# A helical minibinder for a phage regulatory CII family protein

The binder covers a largely hydrophobic surface, formed by helices rich in leucine and methionine, on a phage regulatory CII family protein from Desulfovibrio desulfuricans. All structures and binding effects here are computed estimates that only experiments could confirm.

Target sequence: MQHVIPAETLRGMSLQAAFRLAVALSRHSDPEIAAVMGWSKSVENRVFSNENYYPSLPNLAKFCDAVGNTIVPQHVMANYNAVAEQCDPIDAVKLLSAMGSLFARMGSVAKEGEAALANDGKVDAAEAKRILRRLQDVICECSGMMAGLQARIEAEK

Starting binder sequence: MSRRERRRIKREFKRIIDALIEVLRELLRMLERMNPTSEELRERVEGFREFLDDVIRARRALRRL

Backbone model:
Amino acid sequence: MQHVIPAETLRGMSLQAAFRLAVALSRHSDPEIAAVMGWSKSVENRVFSNENYYPSLPNLAKFCDAVGNTIVPQHVMANYNAVAEQCDPIDAVKLLSAMGSLFARMGSVAKEGEAALANDGKVDAAEAKRILRRLQDVICECSGMMAGLQARIEAEK
Amino acid sequence: MSRRERRRIKREFKRIIDALIEVLRELLRMLERMNPTSEELRERVEGFREFLDDVIRARRALRRL
């Protein structure tokens, strides 16, 4: 079932509210949804009892099938689009500075990663996890730069 | 660190580096579409391309481990 909910209405509610709206608009009862999801009675009770308990992210598509709508992913997208709409175009000075900072960060992480892979038995698990988190941060920084670049490209037609 | 944990960490590195390569490719495409006019910005974009090649080379080396 398709439900057209205004994006601003979705943005104005919490994730819990969006989840409850998805359930409320479902043609399926709480037990029927729980059966499709394979939830134990304990999990079913937590999900439907006003506690902040949500389906895991890997099960989101299955949840949408169980309730028969895509309101929860629509809520996520409505909040993402609001953030993207507020992204300012990156100017040339900021772009050069951001690229320089990104180069330095990537170079440092690459050297740590190369050394870790080349030295058998010298890298402990905590050190490896730190490098992985730094790589994740580089990816996030690139994503932020891409948002500013996209805004600049659109502004310059 | 156990042999099993070492293998899991290697798998995580492969996944993160693959994601990084895809993000860098997309960023490079956007930089080129912007059609940079300043020589300094062009030099930075070319340096970015060279770095992407280095990351791809490192990814290939990781396969042997």

The binder has 65 residues and two helices. Helix 1 follows the target from Ala125 to Gln150, while helix 2 lies against target Leu95 through Met106. Each round makes replacements in the parent sequence, the best binder so far, which stays in place unless a variant outperforms it.

## Nonpolar contacts along both helices

Round 1 combines E12V, V23L, E40F and F48V, and predicted binding is reduced. Binder Leu23 trades target Cys142 for Met13, Ile139 and Met146, while binder Phe40 only grazes Leu96. The small Val48 hardly reaches target Met99, Leu102 and Phe103, which the original ring covers. That lost packing is a plausible cause, though the replacements are not separated.

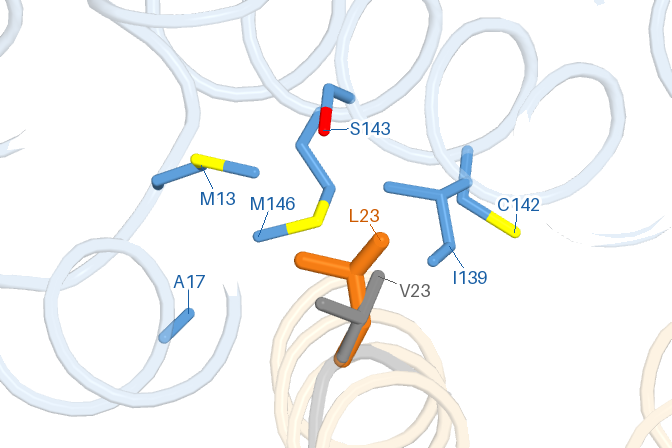
V23L near target Met13, Ile139, Cys142 and Met146, with the old binder laid onto the new pose, the old side chain gray, the new one orange and target residues blue. In every panel, a dashed line is a polar contact in that particular model; the text goes by what most predictions agree on, which may be fewer bonds.

Round 2 tests E12V alone, which is predicted to destabilize the complex greatly. Binder Glu12 rests against target Leu132, but the variant cannot be placed reliably. Valine is shorter and a poorer helix former, which may matter. The contacts do not explain why it costs more alone than in round 1.

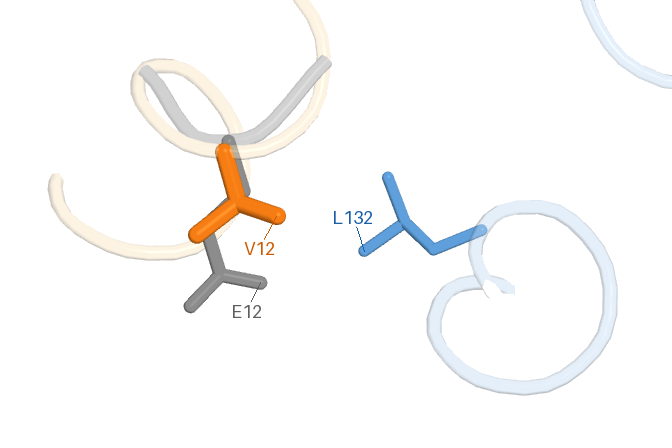
E12V beside target Leu132, with the variant laid onto the earlier pose.

With A19V in round 3, predicted binding is essentially unchanged. Binder Ala19 just brushes target Ile139, and valine makes fuller contact. The extra packing brings no clear benefit, so the parent sequence keeps alanine.

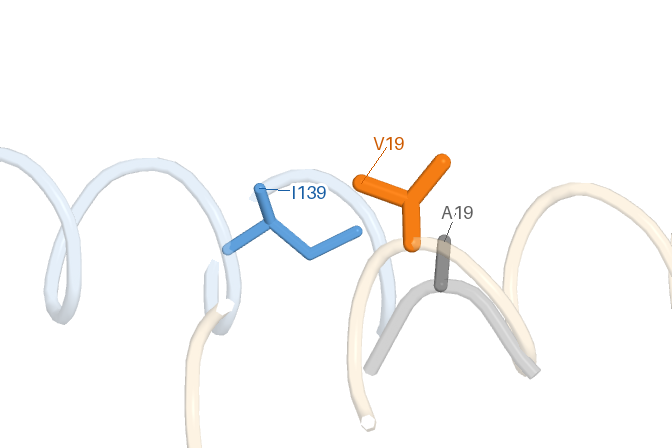
A19V beside target Ile139.

Round 4 introduces I9N, and the variant underperforms badly in silico. Binder Ile9 sits against target Ala125 and Ala128, whereas asparagine leaves the binding mode uncertain. Alanine side chains offer an amide no hydrogen bonds, so this patch probably needs a nonpolar partner.

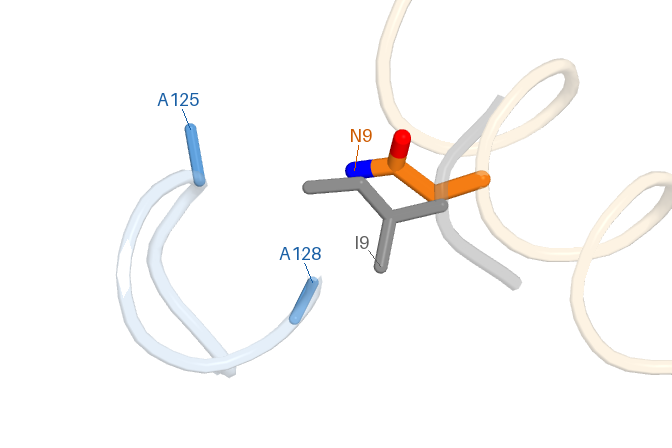
I9N near target Ala125 and Ala128.

In round 5, L31G, L41R, G47L and F48Y together sharply reduce predicted binding, and no dependable complex emerges. In the parent sequence, Leu31, Leu41 and Phe48 cover a patch including target Leu95, Leu96, Met99 and Phe103. Removing a side chain, adding a charge or burying a hydroxyl could each disturb it, and binder Leu47 might crowd it.

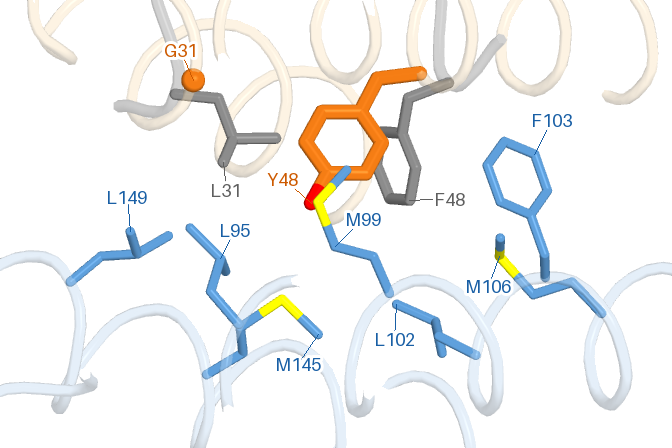
F48Y and L31G near target Leu95, Met99, Phe103 and Leu149, with the variant laid onto the earlier pose.

## The connecting loop and its flanking helices

Round 6 makes M34I, which is predicted to stabilize the complex. This binder loop residue keeps target Leu149 and Arg152 as neighbors and exchanges Leu95 for Ile153. A compact, branched side chain may fit the end of that target helix better than flexible methionine. M34I is carried forward.

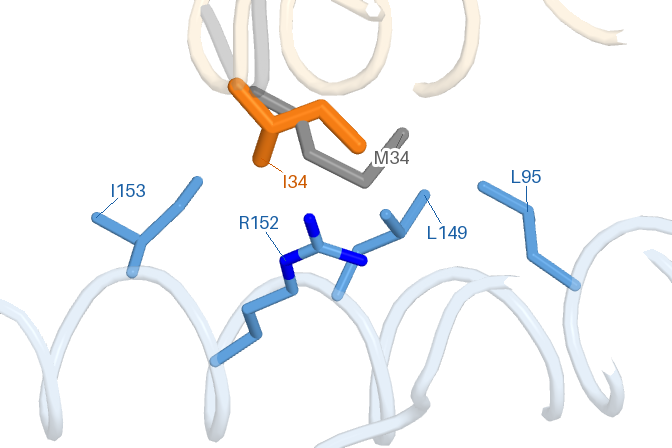
M34I among target Leu95, Leu149, Arg152 and Ile153, with the old binder laid onto the new pose.

Round 7 brings I16E, M30R, I34M and R44I, and predicted binding is greatly reduced. The variant has no reliable placement. In the parent sequence, Ile16 meets target Leu132, Leu135, Gln136 and Ile139, and Met30 meets Met146, Leu149, Gln150 and Ile153. Burying glutamate at binder position 16 could be costly, but the set also undoes round 6, so blame cannot be assigned.

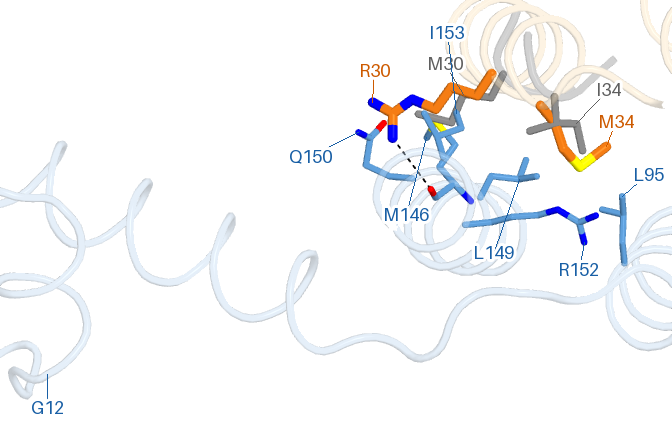
M30R and I34M near target Met146, Leu149, Gln150, Arg152 and Ile153.

The round 8 variant, with L31F, L41Q and F51W, underperforms in silico. Binder positions 31 and 41 both lose target Leu95, although Phe31 picks up Met145. Binder Trp51 touches target Met106 as phenylalanine does, finding no new partner for its bulk. Uncovering Leu95 may contribute to the loss.

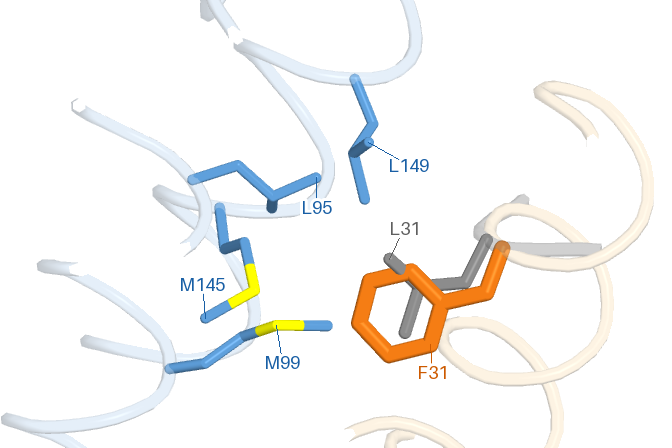
L31F among target Leu95, Met99, Met145 and Leu149.

Round 9 changes helix 2 with L41F, R44S, G47S and F48W, a set predicted to destabilize the complex severely. Binder positions 41 and 44 both let go of target Leu96. Binder Trp48 shifts from target Phe103 to Met145, and binder Phe51 takes up Phe103. The larger rings apparently fail to compensate for the packing lost around Leu96.

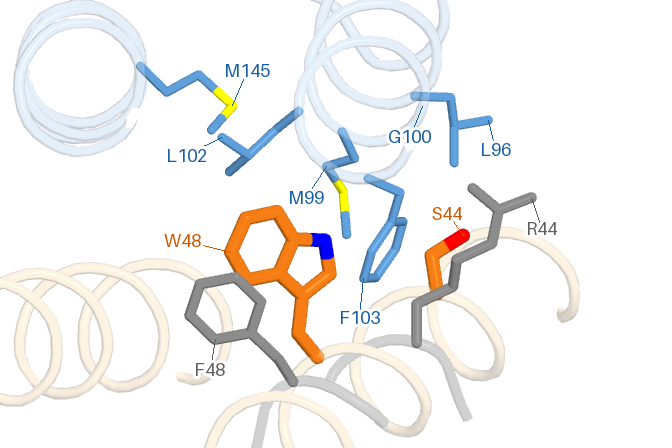
F48W and R44S near target Leu96, Met99, Leu102, Phe103 and Met145.

## The long face of helix 1 and its neighbors

In round 10, R15L, L20I and E26K leave predicted binding much reduced. Binder Arg15 touches target Ala24 in the parent sequence, but leucine finds no lasting partner. Binder Ile20 adds target Leu135 to its Ile139 contact, and Lys26 stays on target Met146. Losing the arginine's reach or reversing the charge at position 26 could outweigh the added packing.

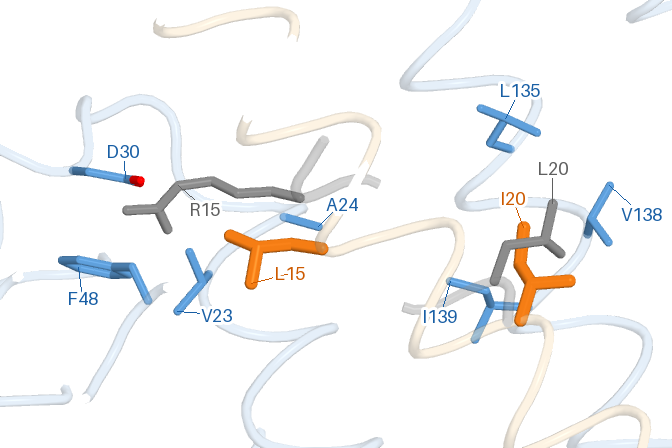
R15L and L20I with target Val23, Ala24, Asp30, Leu135 and Ile139.

Round 11 combines M1L, L27A, L31V and F48W, and underperforms by a wide margin in silico. Its binding mode is unresolved. Binder Leu27 normally covers target Cys142, Met145 and Met146, while Leu31 bridges target Leu95, Met99 and Leu149. Shortening both probably hollows the interface, although F48W, shared with round 9, may also contribute.

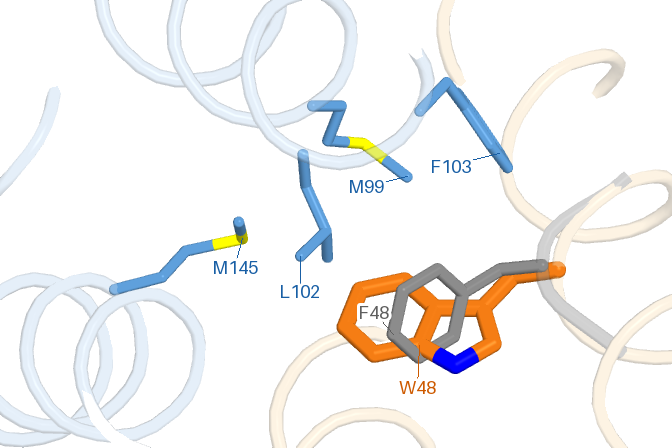
F48W near target Met99, Leu102, Phe103 and Met145, with the variant laid onto the earlier pose.

F13I, the sole replacement in round 12, reduces predicted binding. The binder's Phe13 ring spans target Ala128, Ile131, Leu132 and Leu135, of which isoleucine retains only Leu132. Elsewhere, binder Ile9 loses target Ala125 and binder Leu20 gains Met106. Hydrophobicity alone seems insufficient at position 13, where the ring's breadth helps fill the site.

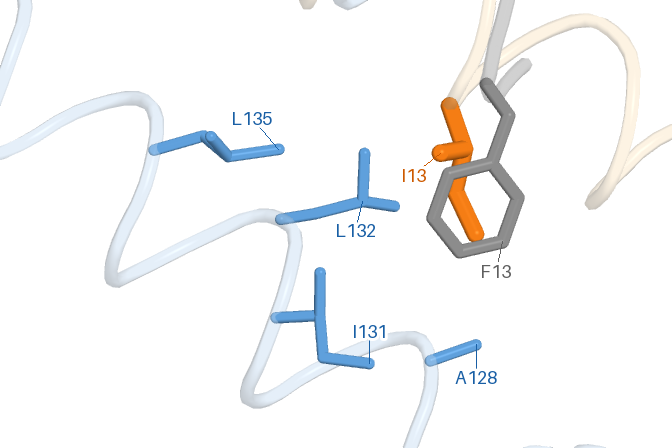
F13I among target Ala128, Ile131, Leu132 and Leu135.

Round 13 makes E26Q, L27Y and R44K, which are predicted to destabilize the complex strongly. Binder Gln26 nearly loses target Met146, yet Tyr27 adds target Leu149 and Lys44 adds target Phe103. Binder Asn35 gains a backbone hydrogen bond with target Glu156, while binder Arg33 approaches the like charge of target Lys157. That repulsion, or a bulky phenol in a nonpolar site, may outweigh the gains.

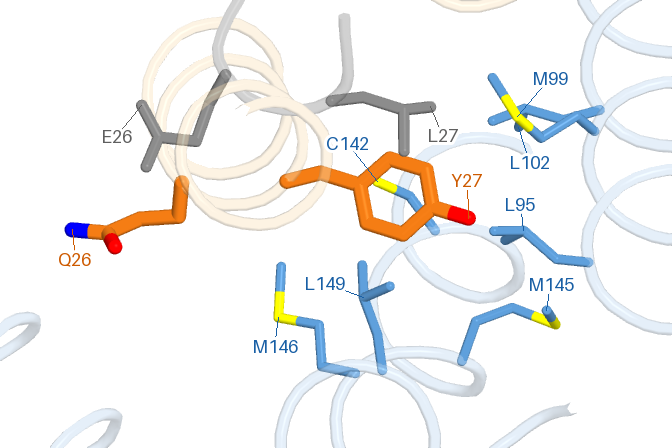
L27Y and E26Q near target Cys142, Met145, Met146 and Leu149.

After I34V in round 14, predicted binding is about the same. Valine keeps target Arg152 and Ile153 but loses Leu149, while binder Leu41 gains target Ala92. The loop seems to accept either branched side chain, and the parent sequence retains Ile34.

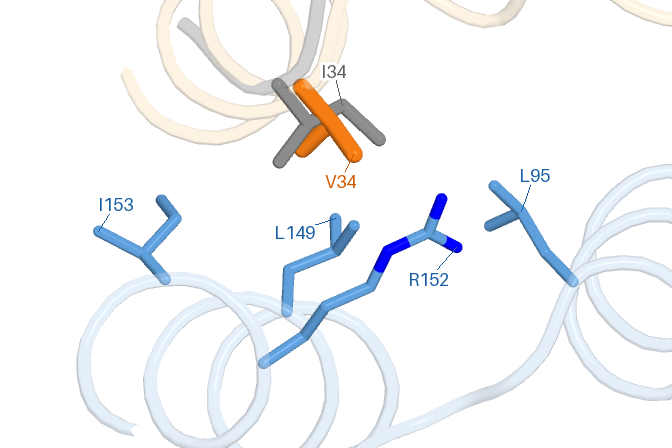
I34V near target Leu149, Arg152 and Ile153.

Round 15 introduces F13W, R15F and L20V, and the variant underperforms heavily in silico. Binder Trp13 loses target Leu135, which binder Val20 now touches. Position 15 moves from target Ala24 to the target's Val23 and Phe48. Even a new salt bridge from binder Arg11 to target Asp30 does not rescue the set, and the contacts single out no cause.

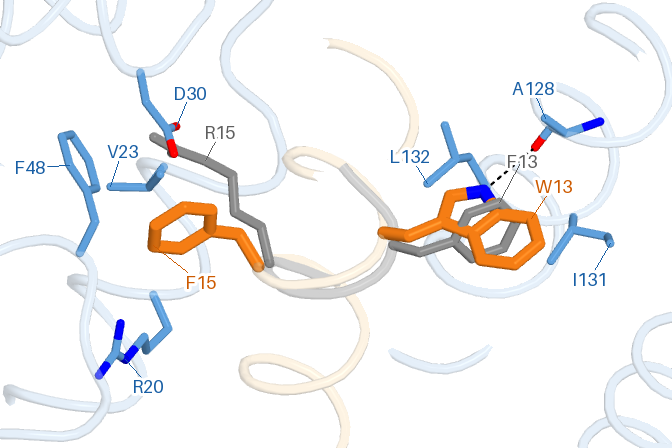
R15F and F13W with target Val23, Asp30, Phe48, Ala128, Ile131 and Leu132.

With L20H, E26Q and M30I in round 16, predicted binding is drastically reduced. No trustworthy arrangement is found, so only the old contacts offer clues. Binder Leu20 lies against target Ile139, where polar histidine may be poorly accommodated. The other replacements alter binder residues that both touch target Met146.

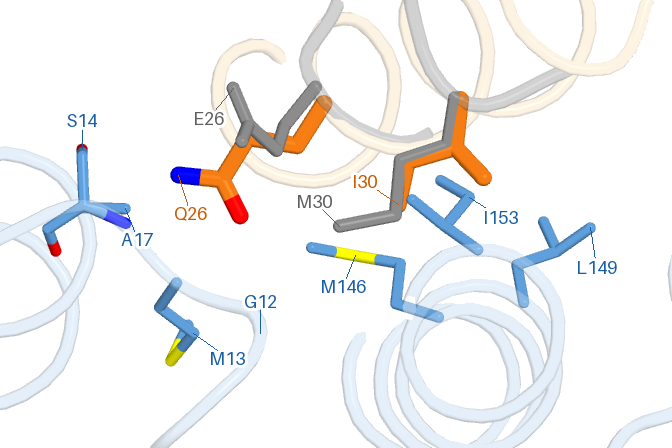
M30I and E26Q near target Ser14, Met146, Leu149 and Ile153, with the variant laid onto the earlier pose.

## The ends and middle of helix 1

Round 17 combines I9F, E12R and M30D, and the variant outperforms the parent sequence in silico. Binder Phe9 leaves target Ala125, keeps Ala128 and reaches Ala116, Leu117 and Leu132. Binder Arg12 stays on Leu132, presumably through its long aliphatic stem. Binder Asp30 gives up target Met146 but hydrogen bonds to Gln150.

Binder Met1, Lys10 and Phe13 also gain target Asp124, Leu117 and Gly113, respectively, while binder Phe48 loses Leu102. Wider coverage around the new ring is a plausible benefit, although no replacement is isolated. All three are carried forward.

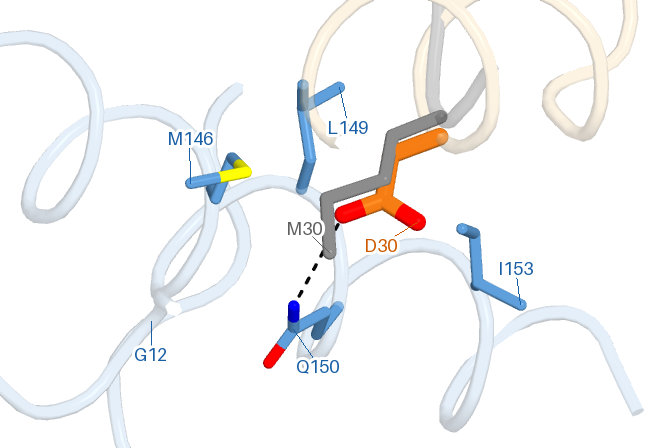
M30D near target Met146, Leu149, Gln150 and Ile153.

In round 18, A19V, E22I, V23I and L27I improve predicted binding. Binder Val19 adds target Leu21 and Ile139 to its Arg20 contact, and binder Ile23 bridges Ala17 and Cys142. Binder Ile22 keeps target Gln16, Ala17 and Arg20, and Ile27 likewise keeps its predecessor's partners. Binder Arg12 gains a hydrogen bond to the target's Leu25 backbone, as binder Glu26 loses one to the Ser14 backbone.

Together, these branched side chains may fill the space between the target's N-terminal and C-terminal helices. A19V alone is neutral in round 3, so the gain probably depends on its companions or the changed background. All four are kept.

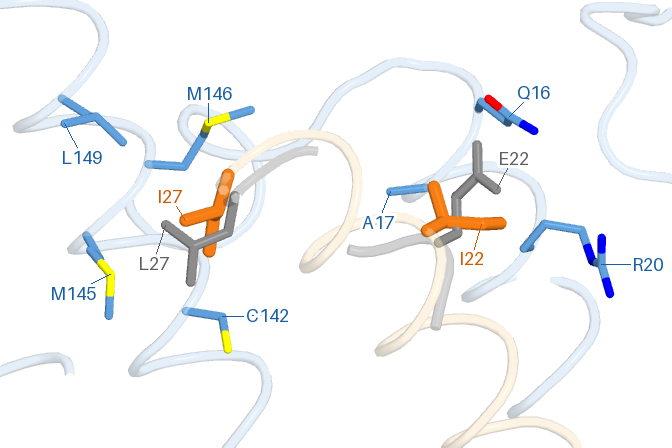
L27I and E22I with target Gln16, Ala17, Arg20, Cys142, Met145 and Met146.

## The whole interface

The best design is the round 18 variant, carrying I9F, E12R, A19V, E22I, V23I, L27I, M30D and M34I. It far outperforms the starting binder in silico, and its interface is predicted with confidence.

Final binder sequence: MSRRERRRFKRRFKRIIDVLIIILREILRDLERINPTSEELRERVEGFREFLDDVIRARRALRRL

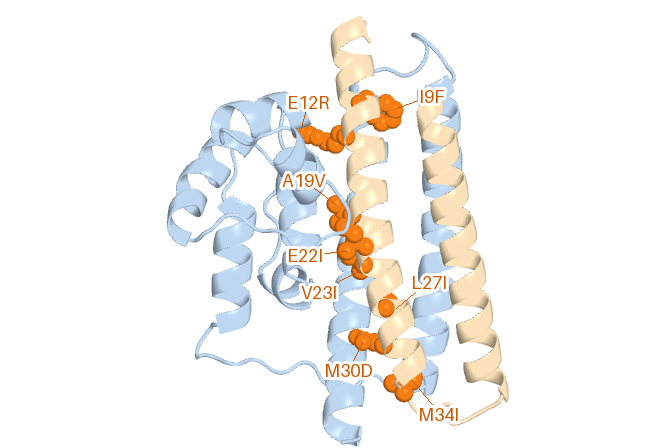
The final complex, with the target pale blue, the binder pale orange and side chains that differ from the start as orange spheres.

The predictions favor a continuous nonpolar stripe on binder helix 1. Phenylalanines at 9 and 13 cover target Leu117, Ile131 and Leu132, and aliphatic residues at 16, 19, 20, 23, 27 and 31 follow the target from Leu135 to Leu149. Isoleucine or valine suits binder position 34. On helix 2, Leu41, the stem of Arg44, Phe48 and Phe51 cover the target from Leu95 to Met106.

Polar residues line the edge of the modelled interface. Binder Arg11, Arg12 and Arg15 hydrogen bond to the target backbone between Val23 and His28, while binder Arg15 and Asp18 form salt bridges with target Asp30 and Arg20, respectively. Aspartate is accepted at binder position 30, although its hydrogen bond to target Gln150 is absent from the final model.

Single replacements argue against asparagine at binder position 9, valine at 12 and isoleucine at 13. With less certainty, because the replacements come in groups, the predictions also disfavor polar residues at 16, 20 and 41, smaller ones at 27 and 31, losing Arg15 or Arg44, and exchanging interface phenylalanines for tryptophan.